Client: My target is a putative 3-methyladenine DNA glycosylase: MPHYILKKSFYEQSSLTVAGKLLGKKLLFNQHQGIITETEAYIGQDDPAAHSARGYTKRTSVMFGSPGFSYVYFIYGMYYCLNVVTEQEGFPAAVLIRGIVLLSENKPNTIINGPGKLCKILQITKEHNNTDITQKYNFCICNTDINIDNYICTPRIGISKGKEKFWRFVIPDLTFLLNV

My starting design is a 75-residue minibinder: QELTFDEFDWSDLEAQGMTREHKEEAFKIFKKKGVPPPGIDQDEFEALSKDKQKKYREAMRELFKKYPEIAKPFE

The two are predicted to dock like this:
């Protein structure tokens, strides 16, 4: 099947739908290619774990913007975290990319579990915030032939409120990605 | 001038799971280093001098050493 850049219409879907469907898709960033293995959804101003819960600010303005844009934030003076904006403009929703399997041509594929670690290794920084990821070959997410028949849903990691929401989506067994 | 513990906006850090104990210790560590508490945004961090940015990261590493659970979700 042909591989193509995921279109804006893909990101217009609910954040829960996008978070689940992103599993097995390929993140392309410059020379790096990674299969997405773990995501979290953050939805609206009623989600106490989302940055949008504190309303529209300079930082959160990207979440309120167009679907299919990146939202890259900085925390603790040392970590960047990559999100993709979802749903309709004006409604603040996003999906955090928490993990990938980084693909390599000349060595084994590498599991990267951790959104700060992921951005550090890929060199994703503030310069990549508010970027249209539906148009650029050097920063996008592509469809693949990988079918994820099962994944698990859990509470989100590293939050104090909203733990009753099972809005973390993860591929439980990555063995099939490491042997290619 | 300088914000007290109660004047600082801890809401982002609370959303990230910081307890009262984490916040109190963080405030102490960062104040001793002469830097703002954790939770300043990127523009605020970049407005710090290079020396203060280094001290901020040192304070953050000290906090992570005492409370590894703060760093774990990102690594």
């Amino acid at each position: 099947m042909p591989h193509y850049i995921l279109k804006k219409s893909f990101y217009e879907q609910s954040s829960l739908t996008v978070a689940g469907k992103l599993l097995g898709k390929k993140l392309l960033f410059n020379q790096h290619q990674g299969i997405i293995t773990e995501t979290e959804a953050y939805i609206g101003q009623d989600d106490p774990a989302a940055h949008s819960a504190r309303g529209y600010t300079k930082r959160t303005s990207v979440m309120f913007g167009s679907p299919g844009f990146s939202y890259v934030y900085f925390i603790y003076g040392m970590y960047y975290c990559l999100n993709v904006v979802t749903e309709q403009e004006g409604f603040p929703a996003a999906v955090l990319i928490r993990g990938i399997v980084l693909l390599s041509e000349n060595k084994p594929n590498t599991i990267i579990n951790g959104p700060g670690k992921l951005c550090k290794i890929l060199q994703i920084t503030k310069e990549h915030n508010n970027t249209d990821i539906t148009q650029k070959y050097n920063f996008c997410i592509c469809n693949t032939d990988i079918n994820i028949d099962n994944y698990i849903c859990t509470p989100r990691i590293g939050i104090s409120k909203g733990k009753e929401k099972f809005w973390r989506f993860v591929i439980p067994d990555l063995t099939f990605l490491l042997n290619v | 001038q300088e914000l007290t513990f109660d004047e600082f906006d801890w809401s982002d850090l609370e959303a990230q799971g910081m307890t009262r104990e984490h916040k109190e210790e963080a405030f102490k560590i960062f104040k001793k280093k002469g830097v703002p508490p954790p939770g300043i945004d990127q523009d605020e961090f970049e407005a710090l001098s290079k020396d203060k940015q280094k001290k901020y990261r040192e304070a953050m590493r000290e906090l992570f050493k005492k409370y590894p659970e703060i760093a774990k979700p990102f690594e």

How does it sit?

Consultant: Every structure and outcome here is a computed prediction, not an experimental finding. Binder helices 3 to 5 gather around the target's stretch from Phe74 to Tyr80, while helix 1 reaches target Arg54, Arg59 and Ser160. Replaced residues are always the binder's, and the partners they touch are the target's.

Client: Judge arginine 57 to serine, isoleucine 70 to leucine and glutamate 75 to isoleucine. The originals contact Gly77 and Met78, Tyr76, and Tyr79, respectively. Does binding drop?

Consultant: Yes, predicted binding drops sharply. No reliable pose emerges, so the cause is unclear.

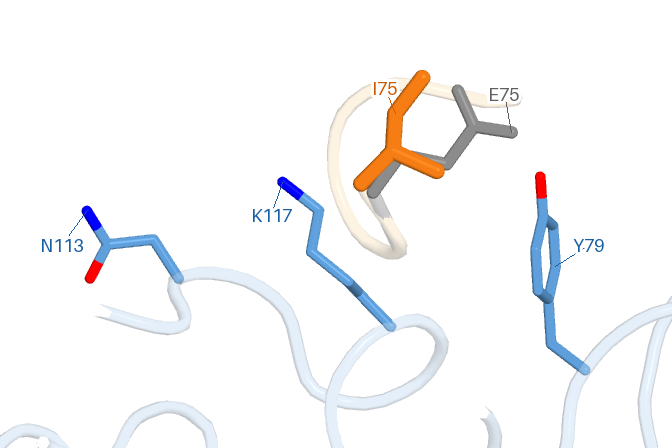
Glutamate 75 to isoleucine near target Tyr79 and Lys117, with old side chains gray, new ones orange and target residues blue. Only one of the repeated predictions is pictured each time, with dashes for its possible hydrogen bonds; the text follows the consensus of the predictions, so the two can differ.

Client: What would you expect from glutamine 16 to phenylalanine and methionine 18 to valine, in helix 1 and the following loop? They rest against Ile75 and Tyr76.

Consultant: Expect roughly unchanged binding. Phe16 adds His51 contact while Val18 only grazes Tyr76, possibly an even trade. We keep the starting design.

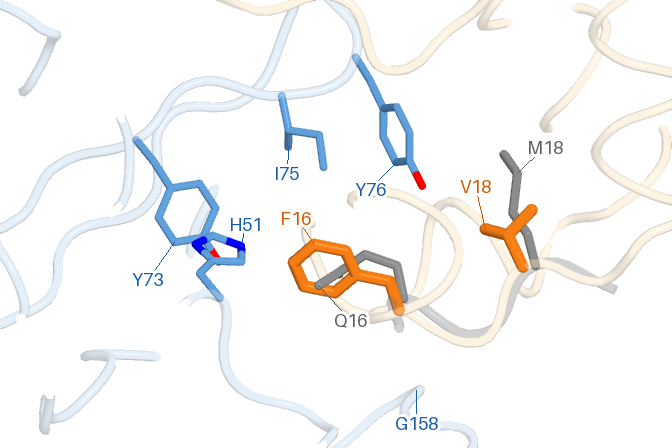
Glutamine 16 to phenylalanine and methionine 18 to valine, near target His51, Ile75 and Tyr76.

Client: Comment on aspartate 12 to glutamate, arginine 57 to valine and isoleucine 70 to tyrosine. Asp12 forms salt bridges with Arg54 and Arg59; the others touch Gly77, Met78 and Tyr76.

Consultant: They neither favour nor disfavour predicted binding. Glu12 keeps both bridges, while Val57 and Tyr70 make little contact, suggesting some tolerance there.

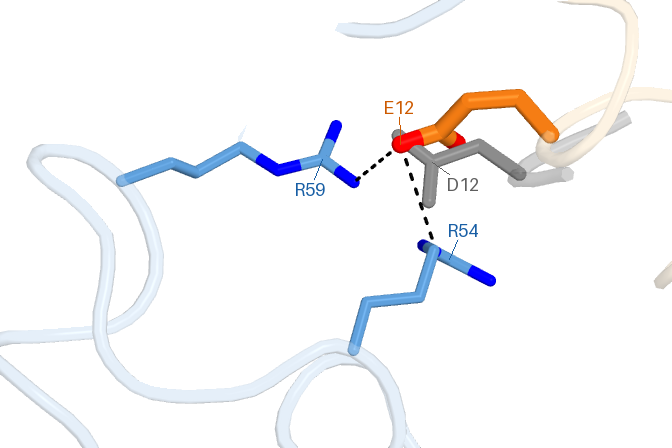
Aspartate 12 to glutamate, near target Arg54 and Arg59.

Client: Is serine 11 to glutamine with glutamine 16 to arginine an upgrade or a downgrade? Ser11 brushes Arg54; Gln16 meets Ile75.

Consultant: A predicted upgrade, making this the best design so far. Gln11 packs against Arg54, and Arg16 adds hydrogen bonds to His51 and Tyr73. Longer reach probably helps, though the credit is shared.

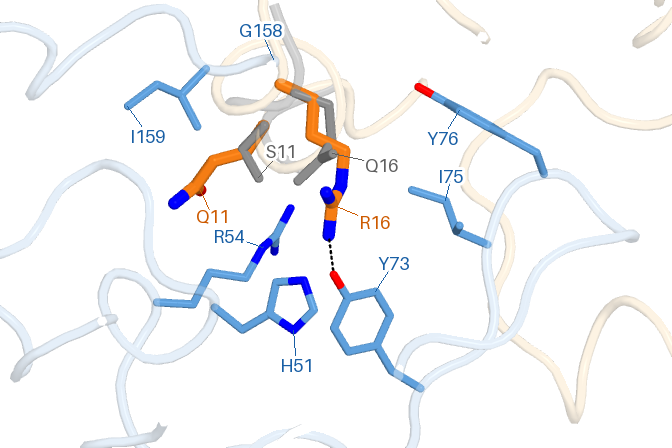
Serine 11 to glutamine and glutamine 16 to arginine, near target His51, Arg54 and Tyr73.

Client: On that design, judge glutamine 11 to glutamate, arginine 16 to methionine, proline 73 to lysine and phenylalanine 74 to asparagine. The last two, in helix 5, lie against Ile157 and Gly158, and Ile75, Tyr76, Tyr79 and Cys81.

Consultant: Predicted binding falls steeply. Despite Glu11 bridging to Arg54, Met16 lacks arginine's hydrogen bonds and Asn74 loses Tyr79. A small polar group probably suits that greasy site poorly.

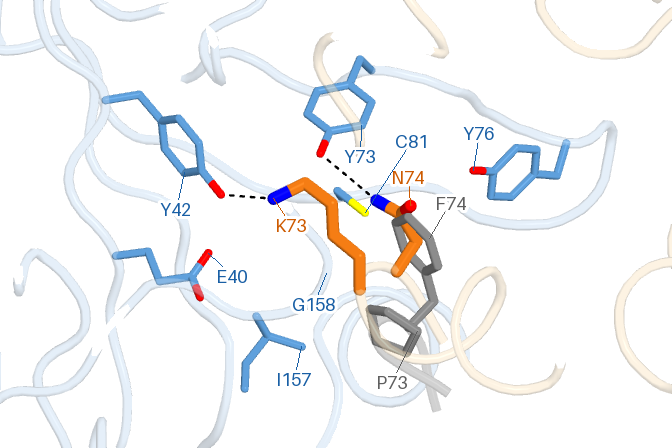
Proline 73 to lysine and phenylalanine 74 to asparagine, near target Tyr76, Cys81 and Ile157.

Client: What about aspartate 9 to tryptophan, alanine 15 to aspartate and methionine 60 to lysine? They contact Arg54, Ser160, and Tyr76 with Met78, respectively.

Consultant: Expect much weaker binding, with no dependable pose. Putting charge on helix 4's hydrophobic face is one possible cause.

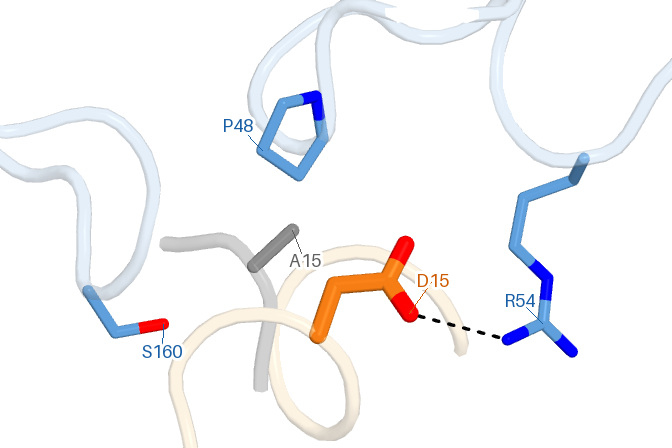
Alanine 15 to aspartate, near target Pro48, Arg54 and Ser160.

Client: Comment on glutamate 14 to tyrosine, tyrosine 56 to threonine and glutamate 75 to methionine. Glu14's backbone bonds to Ser160, Tyr56 covers Tyr76 and Gly77, and Glu75 hydrogen-bonds to Tyr79.

Consultant: They strongly disfavour predicted binding. Tyr14 finds Tyr76, but Thr56 seems too short to reach the target, and Met75 merely leans on Tyr79.

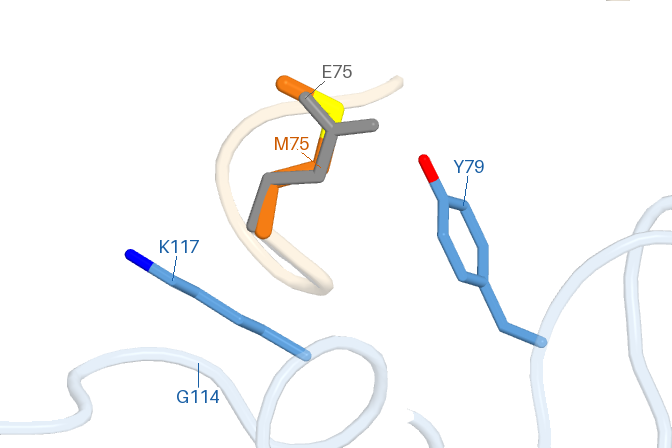
Glutamate 75 to methionine, near target Tyr79 and Lys117.

Client: Arginine 16 to glutamine with glutamate 75 to histidine: upgrade or downgrade? The originals hydrogen-bond to His51, Tyr73 and Tyr79.

Consultant: A predicted downgrade. Those bonds disappear, and Gln16 keeps only Ile75, with no evident compensation.

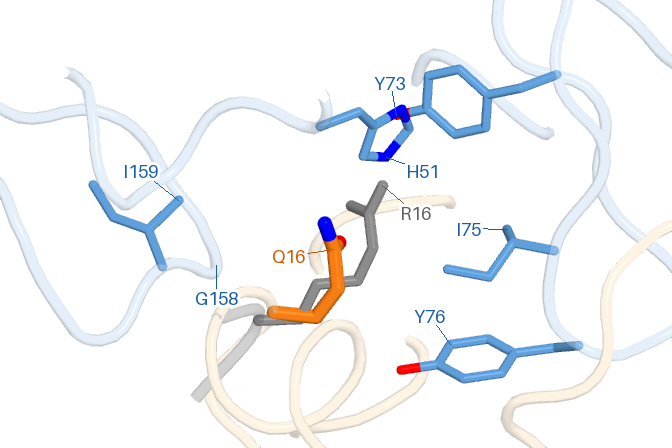
Arginine 16 to glutamine, near target His51, Tyr73 and Ile75.

Client: Judge glutamine 42 to alanine, phenylalanine 45 to asparagine, phenylalanine 64 to tyrosine and glutamate 75 to leucine. The helix 3 pair touches target Phe74, Gly77, Tyr80 and Lys126; the others, Tyr76, Met78 and Tyr79.

Consultant: Modelled binding drops heavily. Ala42 loses Tyr80, Asn45 loses Gly77, Tyr64 loses Met78 and Leu75 cannot hydrogen-bond to Tyr79. Thinner packing is the likely cost.

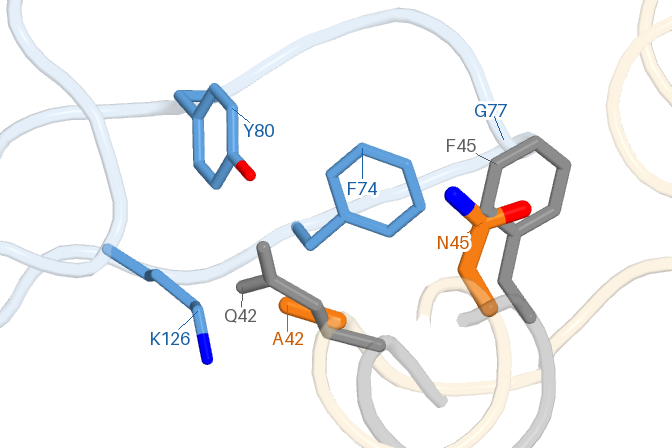
Glutamine 42 to alanine and phenylalanine 45 to asparagine, near target Phe74, Gly77 and Tyr80.

Client: What would you expect from tyrosine 56 to aspartate and phenylalanine 64 to tyrosine? Both helix 4 rings touch Tyr76, and Phe64 also meets Met78 and Tyr79.

Consultant: Much weaker binding, probably. Asp56 scarcely reaches Gly77, and Tyr64 loses Tyr79. This surface seems to prefer ring packing to added polarity.

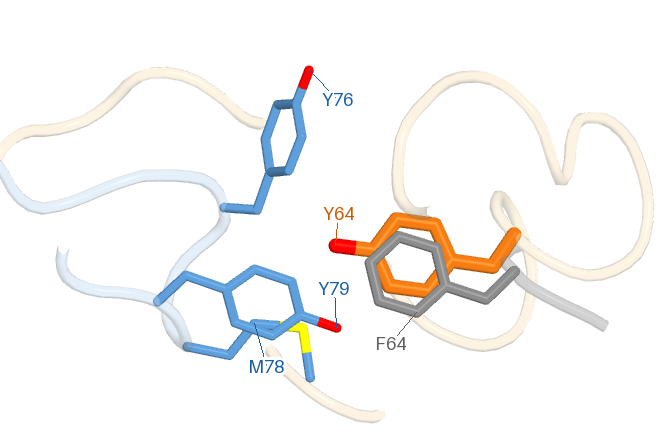
Phenylalanine 64 to tyrosine, near target Tyr76, Met78 and Tyr79.

Client: Comment on leucine 3 to lysine, phenylalanine 5 to tyrosine, alanine 15 to glutamine and arginine 16 to leucine. The first two lack steady contacts; Ala15 bonds to Ser160 through its backbone, Arg16 to His51 and Tyr73.

Consultant: They favour predicted binding, and this becomes the best design so far. Lys3 and Tyr5 stay clear, and Leu16 keeps only Ile75. Gln15's amide hydrogen-bonds to the backbone of Pro48, Ala49 and Ala50, plausibly outweighing the lost bonds.

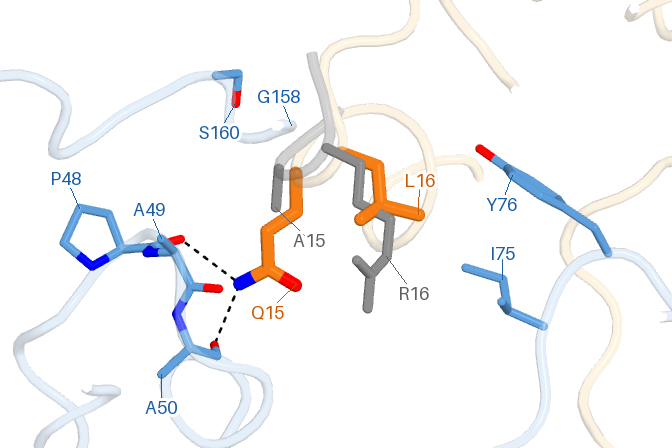
Alanine 15 to glutamine and arginine 16 to leucine, near target Pro48, Ala49, Ala50 and Ile75.

Client: From there, are aspartate 9 to phenylalanine, leucine 13 to methionine, glutamine 42 to methionine and phenylalanine 74 to leucine an upgrade or a downgrade? Their partners include Arg54, Tyr76, Lys126 and Cys81, respectively.

Consultant: A large predicted downgrade. The methionines keep their contacts, but Phe9 forfeits the Arg54 salt bridge and Leu74 misses Ile75 and Cys81. Hydrophobicity without enough bulk may not suffice there.

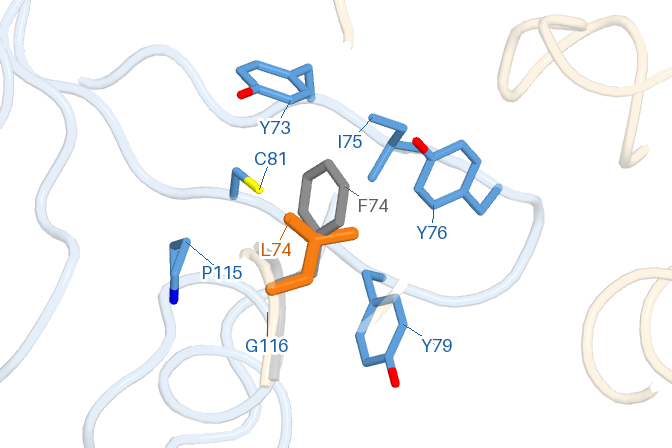
Phenylalanine 74 to leucine, near target Ile75, Tyr76, Tyr79 and Cys81.

Client: Judge glycine 39 to serine with glutamate 75 to glutamine. Both are loop positions; only Glu75 has a steady partner, Tyr79.

Consultant: Predicted binding drops. Ser39 brushes Tyr76 and Gln75 keeps the hydrogen bond, so contacts explain little. Losing negative charge near target Lys117 might matter.

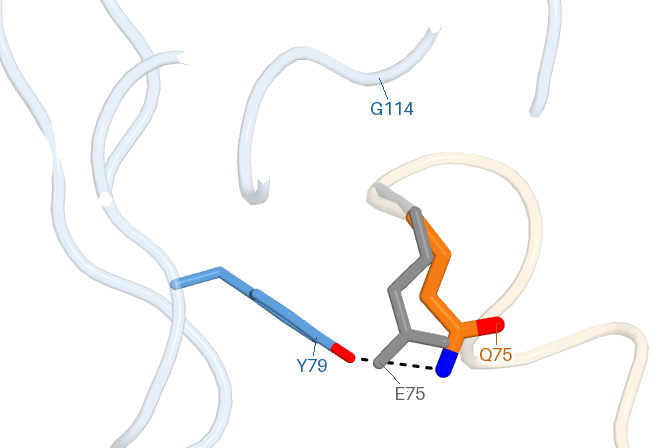
Glutamate 75 to glutamine, near target Tyr79 and Gly114.

Client: What about leucine 16 to arginine, glycine 39 to serine and arginine 57 to glutamine? Leu16 touches Ile75, Gly39 nothing steadily, and Arg57 Gly77 and Met78.

Consultant: Expect stronger binding; this is now the best design so far. Arg16 bonds to Gly158's backbone, Ser39 stays clear, and Gln57 preserves arginine's contacts. The new bond may help, as may less positive charge at 57 facing a basic target.

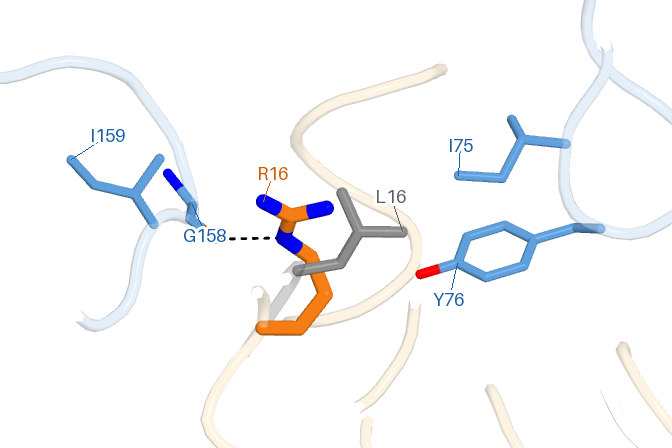
Leucine 16 to arginine, near target Ile75 and Gly158.

Client: On that background, comment on aspartate 43 to serine, phenylalanine 45 to tyrosine, proline 73 to glutamine and phenylalanine 74 to glycine. Their partners include Lys58 and Lys126, Gly77, Ile157, and Tyr76, respectively.

Consultant: They heavily disfavour predicted binding, leaving no trustworthy pose. Deleting binder Phe74's well-packed ring is one suspect.

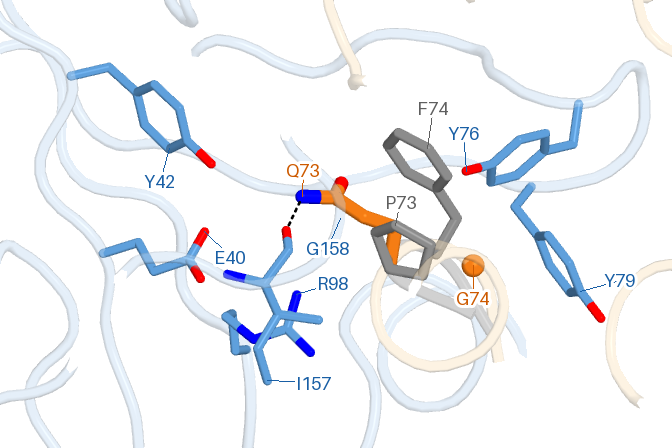
Proline 73 to glutamine and phenylalanine 74 to glycine, near target Tyr76, Tyr79 and Ile157.

Client: Leucine 13 to tyrosine, glutamate 14 to tyrosine, glycine 17 to tryptophan and glutamate 75 to lysine: upgrade or downgrade? Leu13 and Gly17 graze Tyr76 and Ser160, Glu14 pairs with Arg54, and Glu75's backbone meets Lys117.

Consultant: A steep predicted downgrade. The rings find contacts, but the pose shifts and binder Gln15 loses its bonds to Pro48 and Ala49. Added bulk may displace helix 1, and Lys75 may repel Lys117.

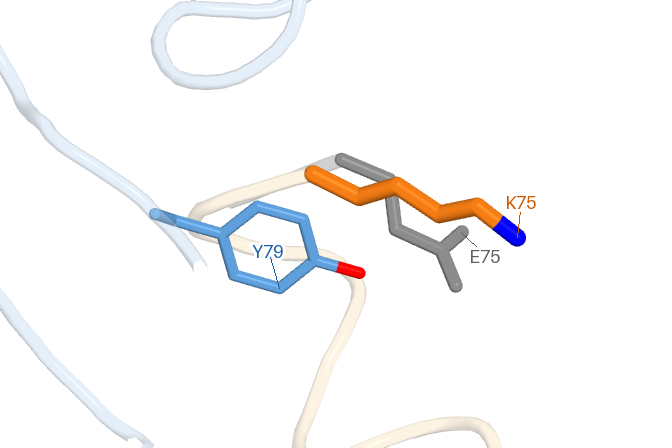
Glutamate 75 to lysine, near target Tyr79.

Client: Judge glutamine 11 to alanine, aspartate 12 to histidine, aspartate 41 to asparagine and phenylalanine 45 to tyrosine. They contact His51 and Arg54, Arg59, Lys58, and target Phe74, respectively.

Consultant: Predicted binding drops sharply. Tyr45 keeps its packing, but Ala11 loses the His51 bond and both aspartates' salt bridges vanish, suggesting that charge pairing matters.

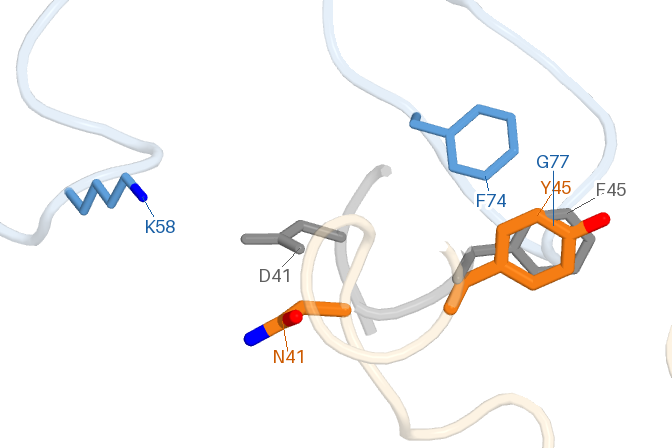
Aspartate 41 to asparagine and phenylalanine 45 to tyrosine, near target Lys58 and Phe74.

Client: What would you expect from glutamine 11 to serine, glutamine 15 to isoleucine and isoleucine 70 to leucine? The glutamines bond to the backbone from Pro48 to His51, and Ile70's backbone to Tyr76.

Consultant: Expect much weaker binding. Ser11 bonds to Arg54 instead, Leu70 hardly meets Tyr76, and Ile15's side chain cannot hydrogen-bond. Losing those backbone partners probably hurts.

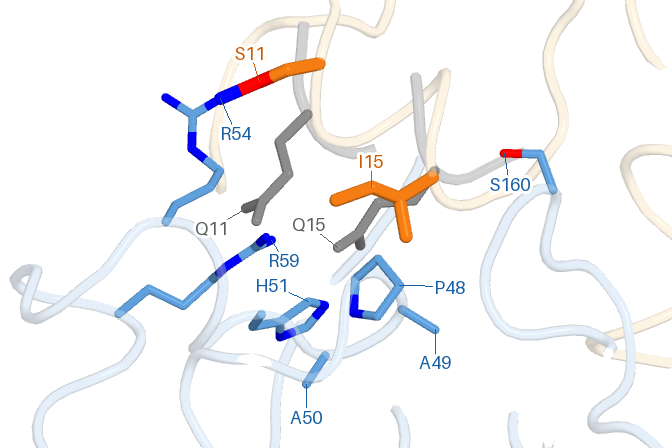
Glutamine 11 to serine and glutamine 15 to isoleucine, near target Pro48, Ala49, Ala50 and His51.

Client: Which design is best overall?

Consultant: The mutant carrying Lys3, Tyr5, Gln11, Gln15, Arg16, Ser39 and Gln57, predicted to bind far better than the start: QEKTYDEFDWQDLEQRGMTREHKEEAFKIFKKKGVPPPSIDQDEFEALSKDKQKKYQEAMRELFKKYPEIAKPFE

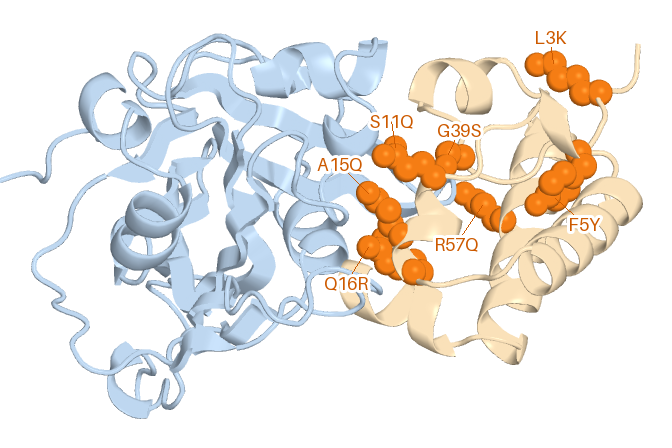
The final complex, with target pale blue, binder pale orange and changed side chains as orange spheres.

Client: So what does this target want?

Consultant: The predictions favour binder Phe45, Tyr56, Met60, Phe64 and Phe74 packed around the target's stretch from Phe74 to Cys81, with binder Gln42 bonding to Tyr80 and Pro73 against Ile157. They favour glutamines at 11 and 15 and arginine at 16 reaching target backbone, and acids at 9, 12, 14, 41, 43 and 46 facing target arginines and lysines.

They argue against shrinking the core rings or making them polar, crowding helix 1, removing those acids or replacing binder Glu75. Every mutant combines replacements, so each single-position preference remains an inference.